The target is an AAA ATPase from Bacillota, with this sequence: MSTTFLLENYAKRLRLPAIKRVYKEMAHDAAERQIPYEEFLLALLEQEVQQRDANQIASRIKHAKFPSVKTLDQYEFSAIPSLNKPKLLQLARCEYIEKAENIMFIGNSGTGKTHLSIALGKEACHHGYSVQFWTAAKICNELMEAQSQKRILQLEKQWLKTDLIILDEVGFVPLSRTGAELLFQFCAVRYEKGSMIITSNLEFADWTQIFKDEQMTSALVDRLTHRAHIFAMNGDSYRFKQSIQRS

The starting binder is a nanobody, numbered sequentially rather than by an antibody scheme: EVQLVESGGGVVQPGGSLRLSCAASGFTISDYYMYWYRQAAGIERELIASIGLLGFTFYADSVKGRFTISRDNSENTMYLQMNSLRAEDTGLYYCVKGSEGGGRGGGLFLVWGQGTLVTVSS

This is the structural model for those sequences.
Amino acid sequence: MSTTFLLENYAKRLRLPAIKRVYKEMAHDAAERQIPYEEFLLALLEQEVQQRDANQIASRIKHAKFPSVKTLDQYEFSAIPSLNKPKLLQLARCEYIEKAENIMFIGNSGTGKTHLSIALGKEACHHGYSVQFWTAAKICNELMEAQSQKRILQLEKQWLKTDLIILDEVGFVPLSRTGAELLFQFCAVRYEKGSMIITSNLEFADWTQIFKDEQMTSALVDRLTHRAHIFAMNGDSYRFKQSIQRS
Amino acid sequence: EVQLVESGGGVVQPGGSLRLSCAASGFTISDYYMYWYRQAAGIERELIASIGLLGFTFYADSVKGRFTISRDNSENTMYLQMNSLRAEDTGLYYCVKGSEGGGRGGGLFLVWGQGTLVTVSS
């Protein structure tokens, strides 16, 4: 049985596909460069680590369940001239995630709130953070189903260990009272423990329409906004039509 | 502070060549895995080339044989020589510093440049 056969068999059994692919060429190059054995071993391991890092980025994006591919450079900032572009680009560096700060996009439908939330979420995946994307309606349905199946604690655990939760379309459709109460509880557990990006077509004063309880709503908004970066993606105050520039 | 500044992007015709540069500061590039990623509009960002501590390289199949990654340790600069450019090579090209110790998927150690735009069009 040849050395090559055993080497490739062991690489397969140990799940080292990058090493299996490259070791022959690298061994030849290492011999020509007279690389010490320990440094050759390091170089092989580096190939495997690189492949696993790339696979982890792809896996984070897949598991986040983004509805589309959106990037910051695709967003037309001239559509909302009042939007603080430098601050948004600073947030793309993901420092807010380390601080457990939130991002909130509040304003009319069609202003690109979902686009920006997806773009920032994918940027977080590239920076090594775990992300989950949910619409408010979908997470409420999931929470109610998990409650009936006695899986609430399992879902809460997943929610807590995720670095960034994107909650899209808060207020776009009515929520049931039970769903709203469960969503409140899930948002509250992340307070000062993890970051959220939230998009809503309703100003905070109108969030009682979503959550149905004035005290619960006030407590939630207080917590979500305490350490938050808030962007007015506004149509409600756009009666003035501040020069929306279209090319 | 760790910074990566890409340059050398531009507009080029199919079959042409460009050389991208990534000037690094705040760390020594030979101590880390260094990467080039690219992102075309509407497509997921992809790893296209990397160079390890001992100079071993990786290339994605889409660029293998056409692109060459290299570094000049005395200038603390990484390069991407891009030859035989095609329309599908159009996109933003990012310089990336790898994590110390080859991360456990901890993107907290990845540092990204701003990107430089390459446009391949007739």

All structures and binding effects described here are computed, not measured.

The first variant changes binder phenylalanine 56 to tryptophan. The phenylalanine, in CDR2, rests against Met26, Asp29, Ala30 and Ala43 on the target's helices. Predicted binding is essentially unchanged, so the starting design remains the template, the best design so far and the basis for the next variant. Tryptophan covers much the same patch, apart from Ala30, which suggests that the smaller ring already suffices.

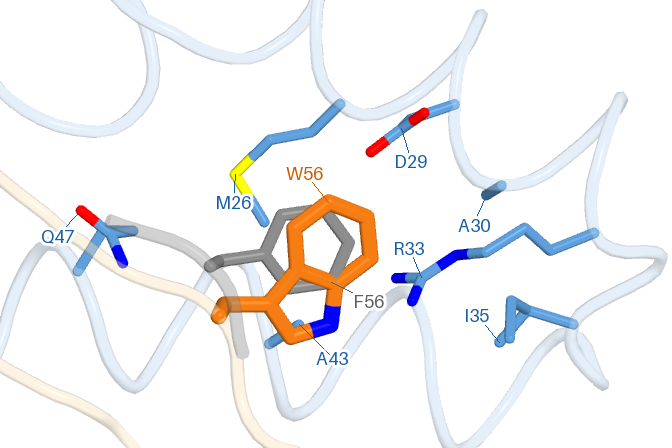
Phenylalanine 56 to tryptophan beside target Met26, Asp29, Ala30 and Ala43, with the old side chain gray, the new one orange and target residues blue. In every panel, a dashed line is a polar contact in that particular model; a bond that most other predictions lack is treated as absent in the text.

Also in CDR2, Leu54 touches target Glu39 and hydrogen-bonds through its backbone to target Arg33. Mutating leucine 54 to aspartate is predicted to weaken binding greatly, and leucine is kept. The variant cannot be placed on the target with confidence, so any explanation is tentative, but a carboxylate near Glu39 would probably be repelled.

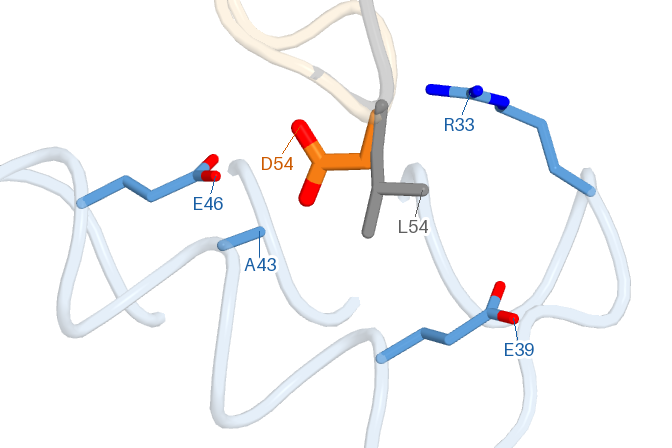
Leucine 54 to aspartate, with the variant laid onto the template's pose near target Arg33, Glu39 and Glu46.

In CDR1, Tyr33 lies against target Glu46 and Gln50 and hydrogen-bonds to Gln47. Changing tyrosine 33 to arginine gives a better predicted binder, which becomes the template. The arginine still touches Glu46 and Gln50, forming a salt bridge with the former and a hydrogen bond with the latter. The gain could come from the complementary charge or from removing a rigid ring from this polar surface.

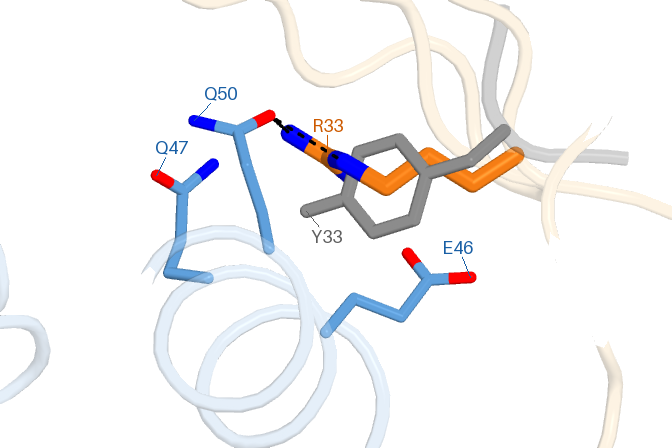
Tyrosine 33 to arginine, with target Glu46, Gln47 and Gln50.

The next variant combines glycine 98 to alanine with phenylalanine 109 to leucine, at CDR3 positions that have no steady target contact. Together they are predicted to strengthen binding, and both enter the template. Ala98 grazes target Asp53, Leu109 meets target Tyr129, and the backbone of binder Thr57 gains a hydrogen bond to target Gln47. The loop may settle more comfortably, although this variant cannot apportion the credit between the mutations.

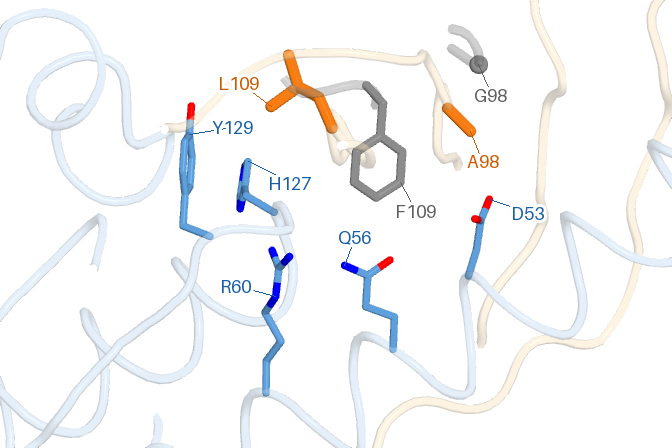
Glycine 98 to alanine and phenylalanine 109 to leucine, with target Asp53, His127 and Tyr129.

Binder Arg33 now lies along target Glu46 and Val49, and its salt bridge is with Asp53. Trimming arginine 33 to alanine leaves predicted binding about the same, and the template keeps arginine. Alanine makes no lasting contact, so the salt bridge seems to contribute little overall, perhaps because exposed charges interact nearly as well with water.

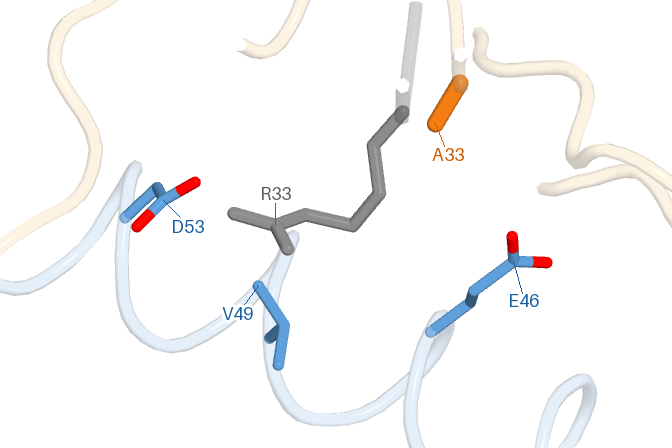
Binder arginine 33 to alanine, with target Glu46, Val49 and Asp53.

Another variant alters the same contacts by returning binder arginine 33 to tyrosine. It is a far poorer predicted binder and is set aside. The ring sits against target Glu46 and Gln50 without a salt bridge. Since alanine also lacks the bridge and is tolerated, the likelier problem is the tyrosine itself, whose bulk may fit poorly here.

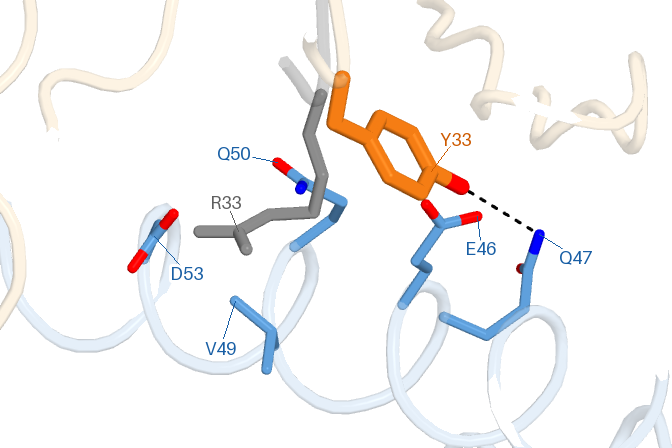
Binder arginine 33 to tyrosine, with target Glu46, Gln50 and Asp53.

In CDR3, Leu110 contacts target Ile57 and His127 and shares a backbone hydrogen bond with the histidine. Changing leucine 110 to phenylalanine makes no appreciable difference to predicted binding, so leucine stays. The ring preserves those interactions and also reaches target Asp53 and Gly128. Either hydrophobic side chain apparently serves.

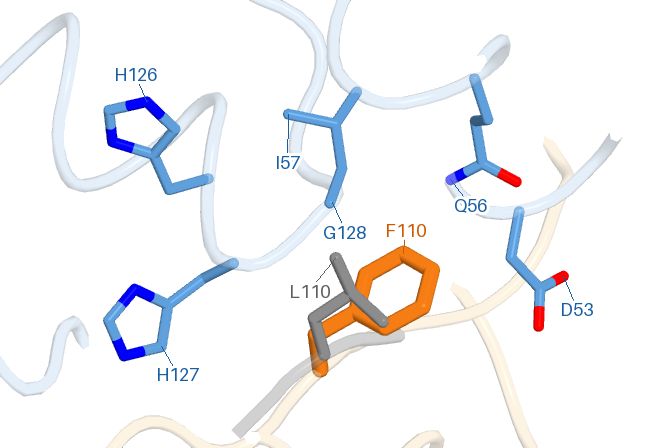
Leucine 110 to phenylalanine, with target Asp53, Ile57, His127 and Gly128.

Its neighbor Leu109 leans on target Tyr129. With leucine 109 to threonine, predicted binding holds level and the template is unchanged. Threonine has no steady partner on the target, which suggests that the leucine's contact is dispensable.

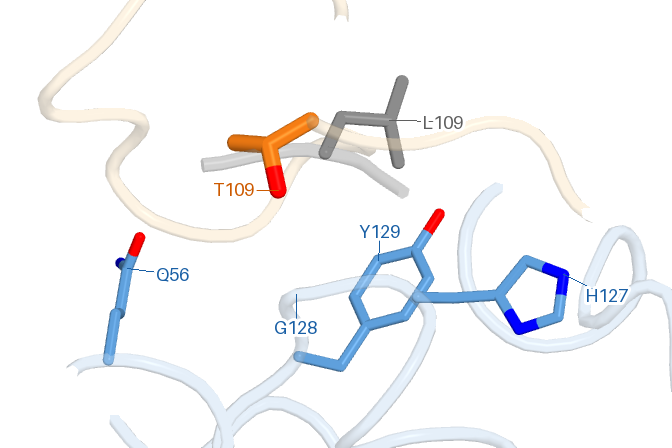
Leucine 109 to threonine, with target His127, Gly128 and Tyr129.

One position earlier in the loop, Leu108 touches target Asp53 and Gln56. Shortening leucine 108 to valine is predicted to strengthen binding, and the mutation is carried forward. Valine retains only the Asp53 contact, while binder Tyr37 comes against target Ile57. A smaller side chain may let the surrounding parts of the nanobody seat better.

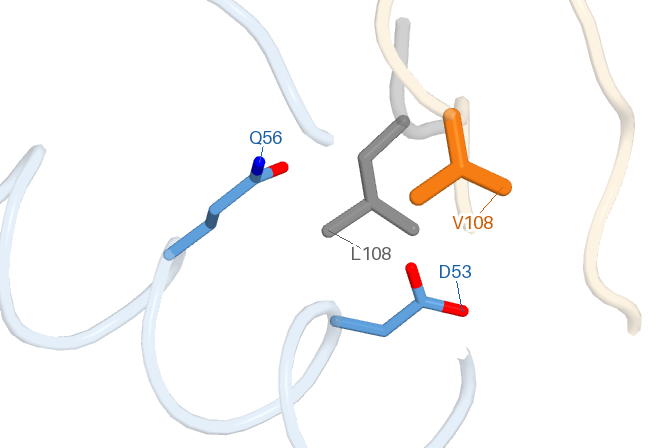
Leucine 108 to valine, with target Asp53 and Gln56.

Mutating valine 108 to glycine removes the side chain that rests on target Asp53. The result is a better predicted binder and the new template. Glycine has no steady contact, but the nanobody shifts, bringing its framework Glu44 against target Ile61 and Val69. The progression from leucine through valine to glycine suggests that bulk here is a hindrance, and glycine's backbone freedom may also help.

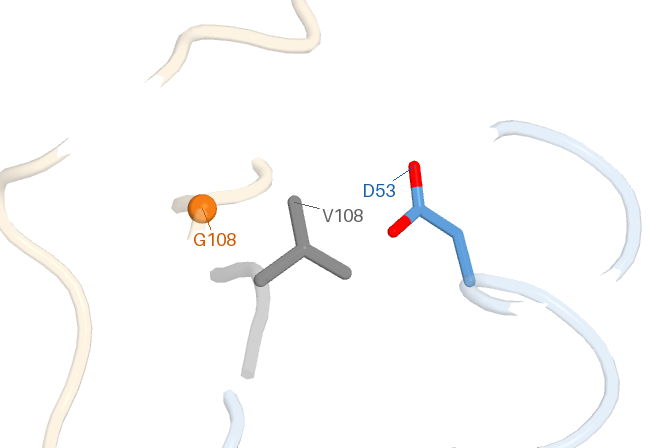
Valine 108 to glycine, with target Asp53.

The following variant pairs glutamate 100 to arginine with arginine 104 to leucine, both in CDR3. Glu100 only brushes target Val49, whereas Arg104 forms salt bridges with target Glu98 and Asp163 and lies against Gly128 and Tyr129. The pair is predicted to weaken binding sharply and is not adopted. Arg100 finds no steady partner, and Leu104 sits by target Gln56, Ile57 and Gly128. Losing the salt bridges is a plausible cause, but the charge reversal at position 100 may contribute.

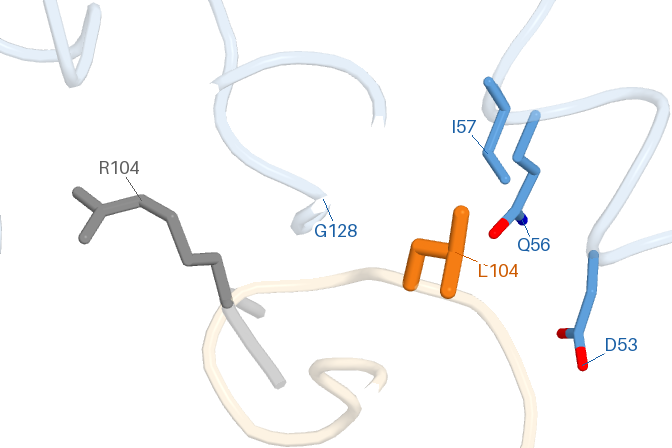
Arginine 104 to leucine, with the old binder laid onto the new pose near target Gln56, Ile57 and Gly128.

In the current template, binder Leu110 rests on target Asp53. Changing leucine 110 to glutamate yields a poorer predicted binder, so leucine is retained. Glutamate makes only glancing contact with target His127. Its charge is probably unwelcome near Asp53, at a position that accommodates both leucine and phenylalanine.

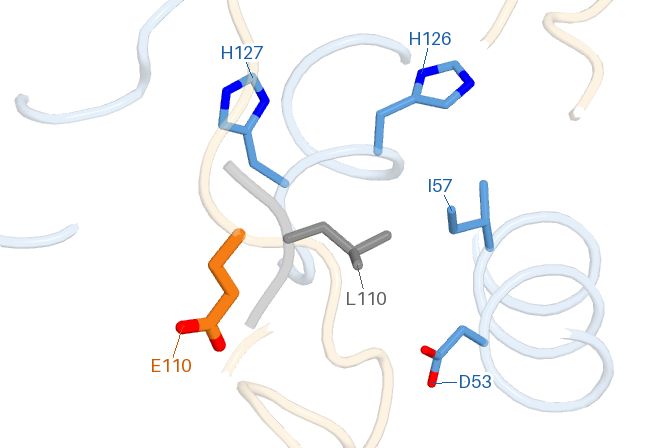
Leucine 110 to glutamate, with target Asp53, Ile57 and His127.

Back in CDR2, Gly55 has no consistent contact with the target. Mutating glycine 55 to tryptophan has little effect on predicted binding, and the template stands. The indole spreads over target Met26, Ala30, Arg33, Ile35, Phe40 and Ala43 and hydrogen-bonds to Asp29. However, binder Phe56 loses touch with Asp29 and Ala43, so the neighboring rings may simply compete for one patch.

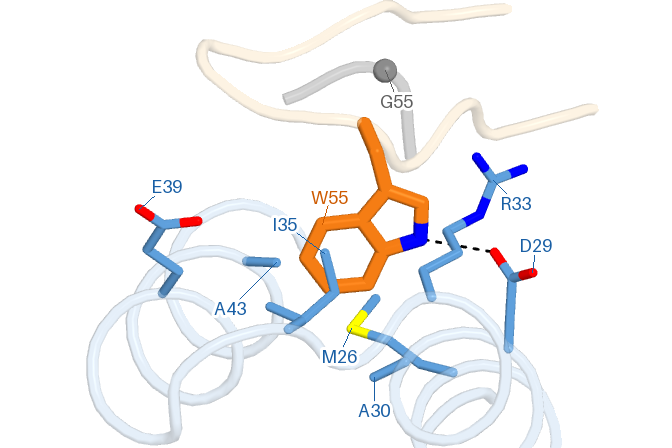
Glycine 55 to tryptophan, with target Met26, Asp29, Ala30, Ile35 and Ala43.

Next, phenylalanine 58 to asparagine is combined with arginine 104 to valine. Phe58, in CDR2, lies against target Gln50, while Arg104 pairs with target Glu98 and Asp163. This variant is a much poorer predicted binder and is dropped. Asn58 hydrogen-bonds to target Gln47, and Val104 scarcely reaches the acidic residues. The result again points toward a role for Arg104, though neither mutation is isolated here.

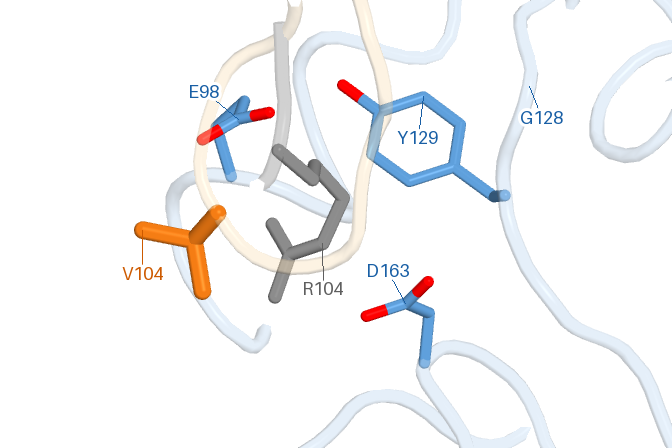
Arginine 104 to valine, with target Glu98, Tyr129 and Asp163.

Binder Leu109 has no steady target contact in the present pose. Restoring leucine 109 to phenylalanine is predicted to weaken binding, and leucine remains. The ring touches target Asp53, Gln56 and Gly128, and the backbone hydrogen-bonds to His127, but binder Arg104 loses its salt bridge with target Glu98. A large ring may draw the loop out of a more favorable arrangement, consistent with the earlier tolerance of threonine.

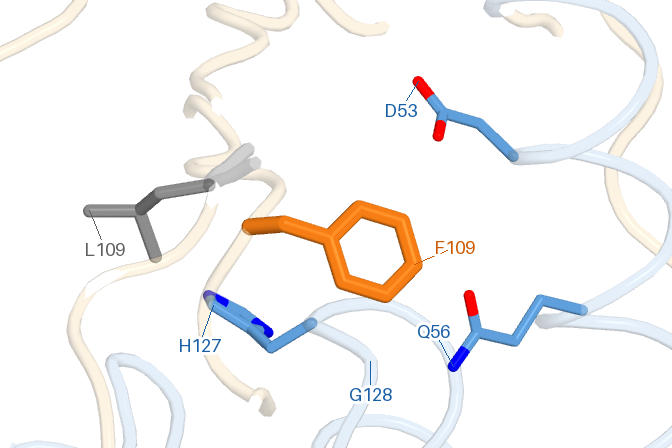
Leucine 109 to phenylalanine, with target Asp53, Gln56, His127 and Gly128.

Changing phenylalanine 58 to leucine on its own replaces the binder ring that covers target Gln50. The variant is a poorer predicted binder, and the template keeps phenylalanine. Leucine still touches Gln50, so the contacts do not explain the loss, although a flat ring may lie better against the glutamine's amide.

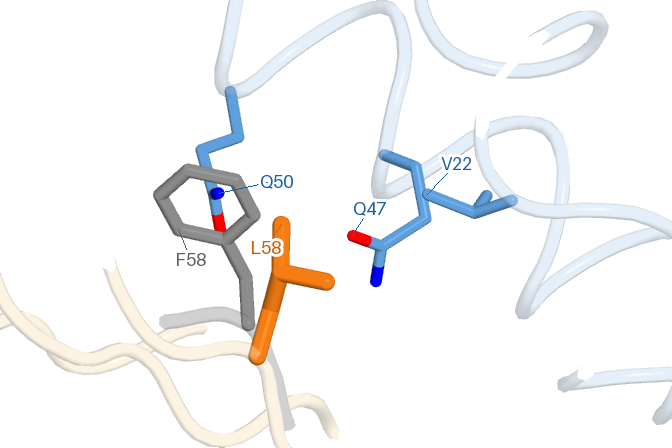
Phenylalanine 58 to leucine, with target Val22, Gln47 and Gln50.

The best design overall carries tyrosine 33 to arginine, glycine 98 to alanine, leucine 108 to glycine and phenylalanine 109 to leucine. It is a far better predicted binder than the starting nanobody, and its interface is modelled with confidence.

Its sequence is: EVQLVESGGGVVQPGGSLRLSCAASGFTISDYRMYWYRQAAGIERELIASIGLLGFTFYADSVKGRFTISRDNSENTMYLQMNSLRAEDTGLYYCVKASEGGGRGGGGLLVWGQGTLVTVSS

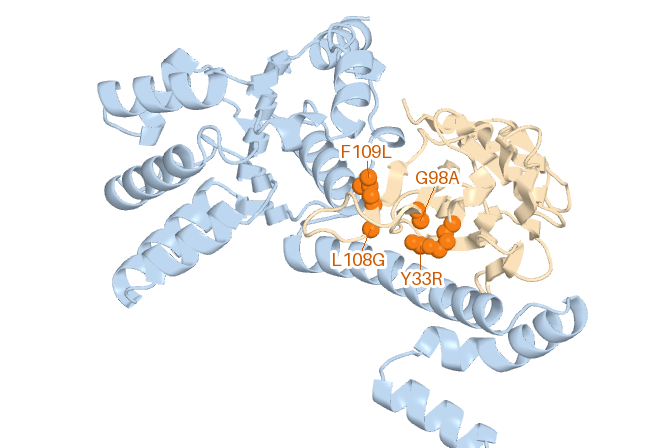
The whole final complex, with the target pale blue, the binder pale orange and the side chains that differ from the start shown as orange spheres.

Against this target, the predictions favor a hydrophobic CDR2: leucine at 54, an aromatic ring at 56 on the patch around target Met26, Ala30 and Ala43, and phenylalanine at 58 over target Gln50. In CDR3 they favor glycine at 108, a modest side chain at 109 and a hydrophobic one at 110. Binder Arg104, facing target Glu98 and Asp163, appears worth keeping, although it is only ever replaced alongside another mutation. Binder position 33 accepts arginine or alanine.

The framework also carries part of the modelled interface, though no variant tests it. Binder Glu44 and Arg45 form salt bridges with target Lys122 and Glu123, respectively, and binder Trp112 rests on target Ile57, His126 and His127.

The predictions disfavor acidic residues at binder positions 54 and 110, tyrosine at 33, leucine at 58, bulk at 108 and phenylalanine at 109. Enlarging a side chain to touch more of this target brings no predicted gain in these variants, whereas making room at position 108 does.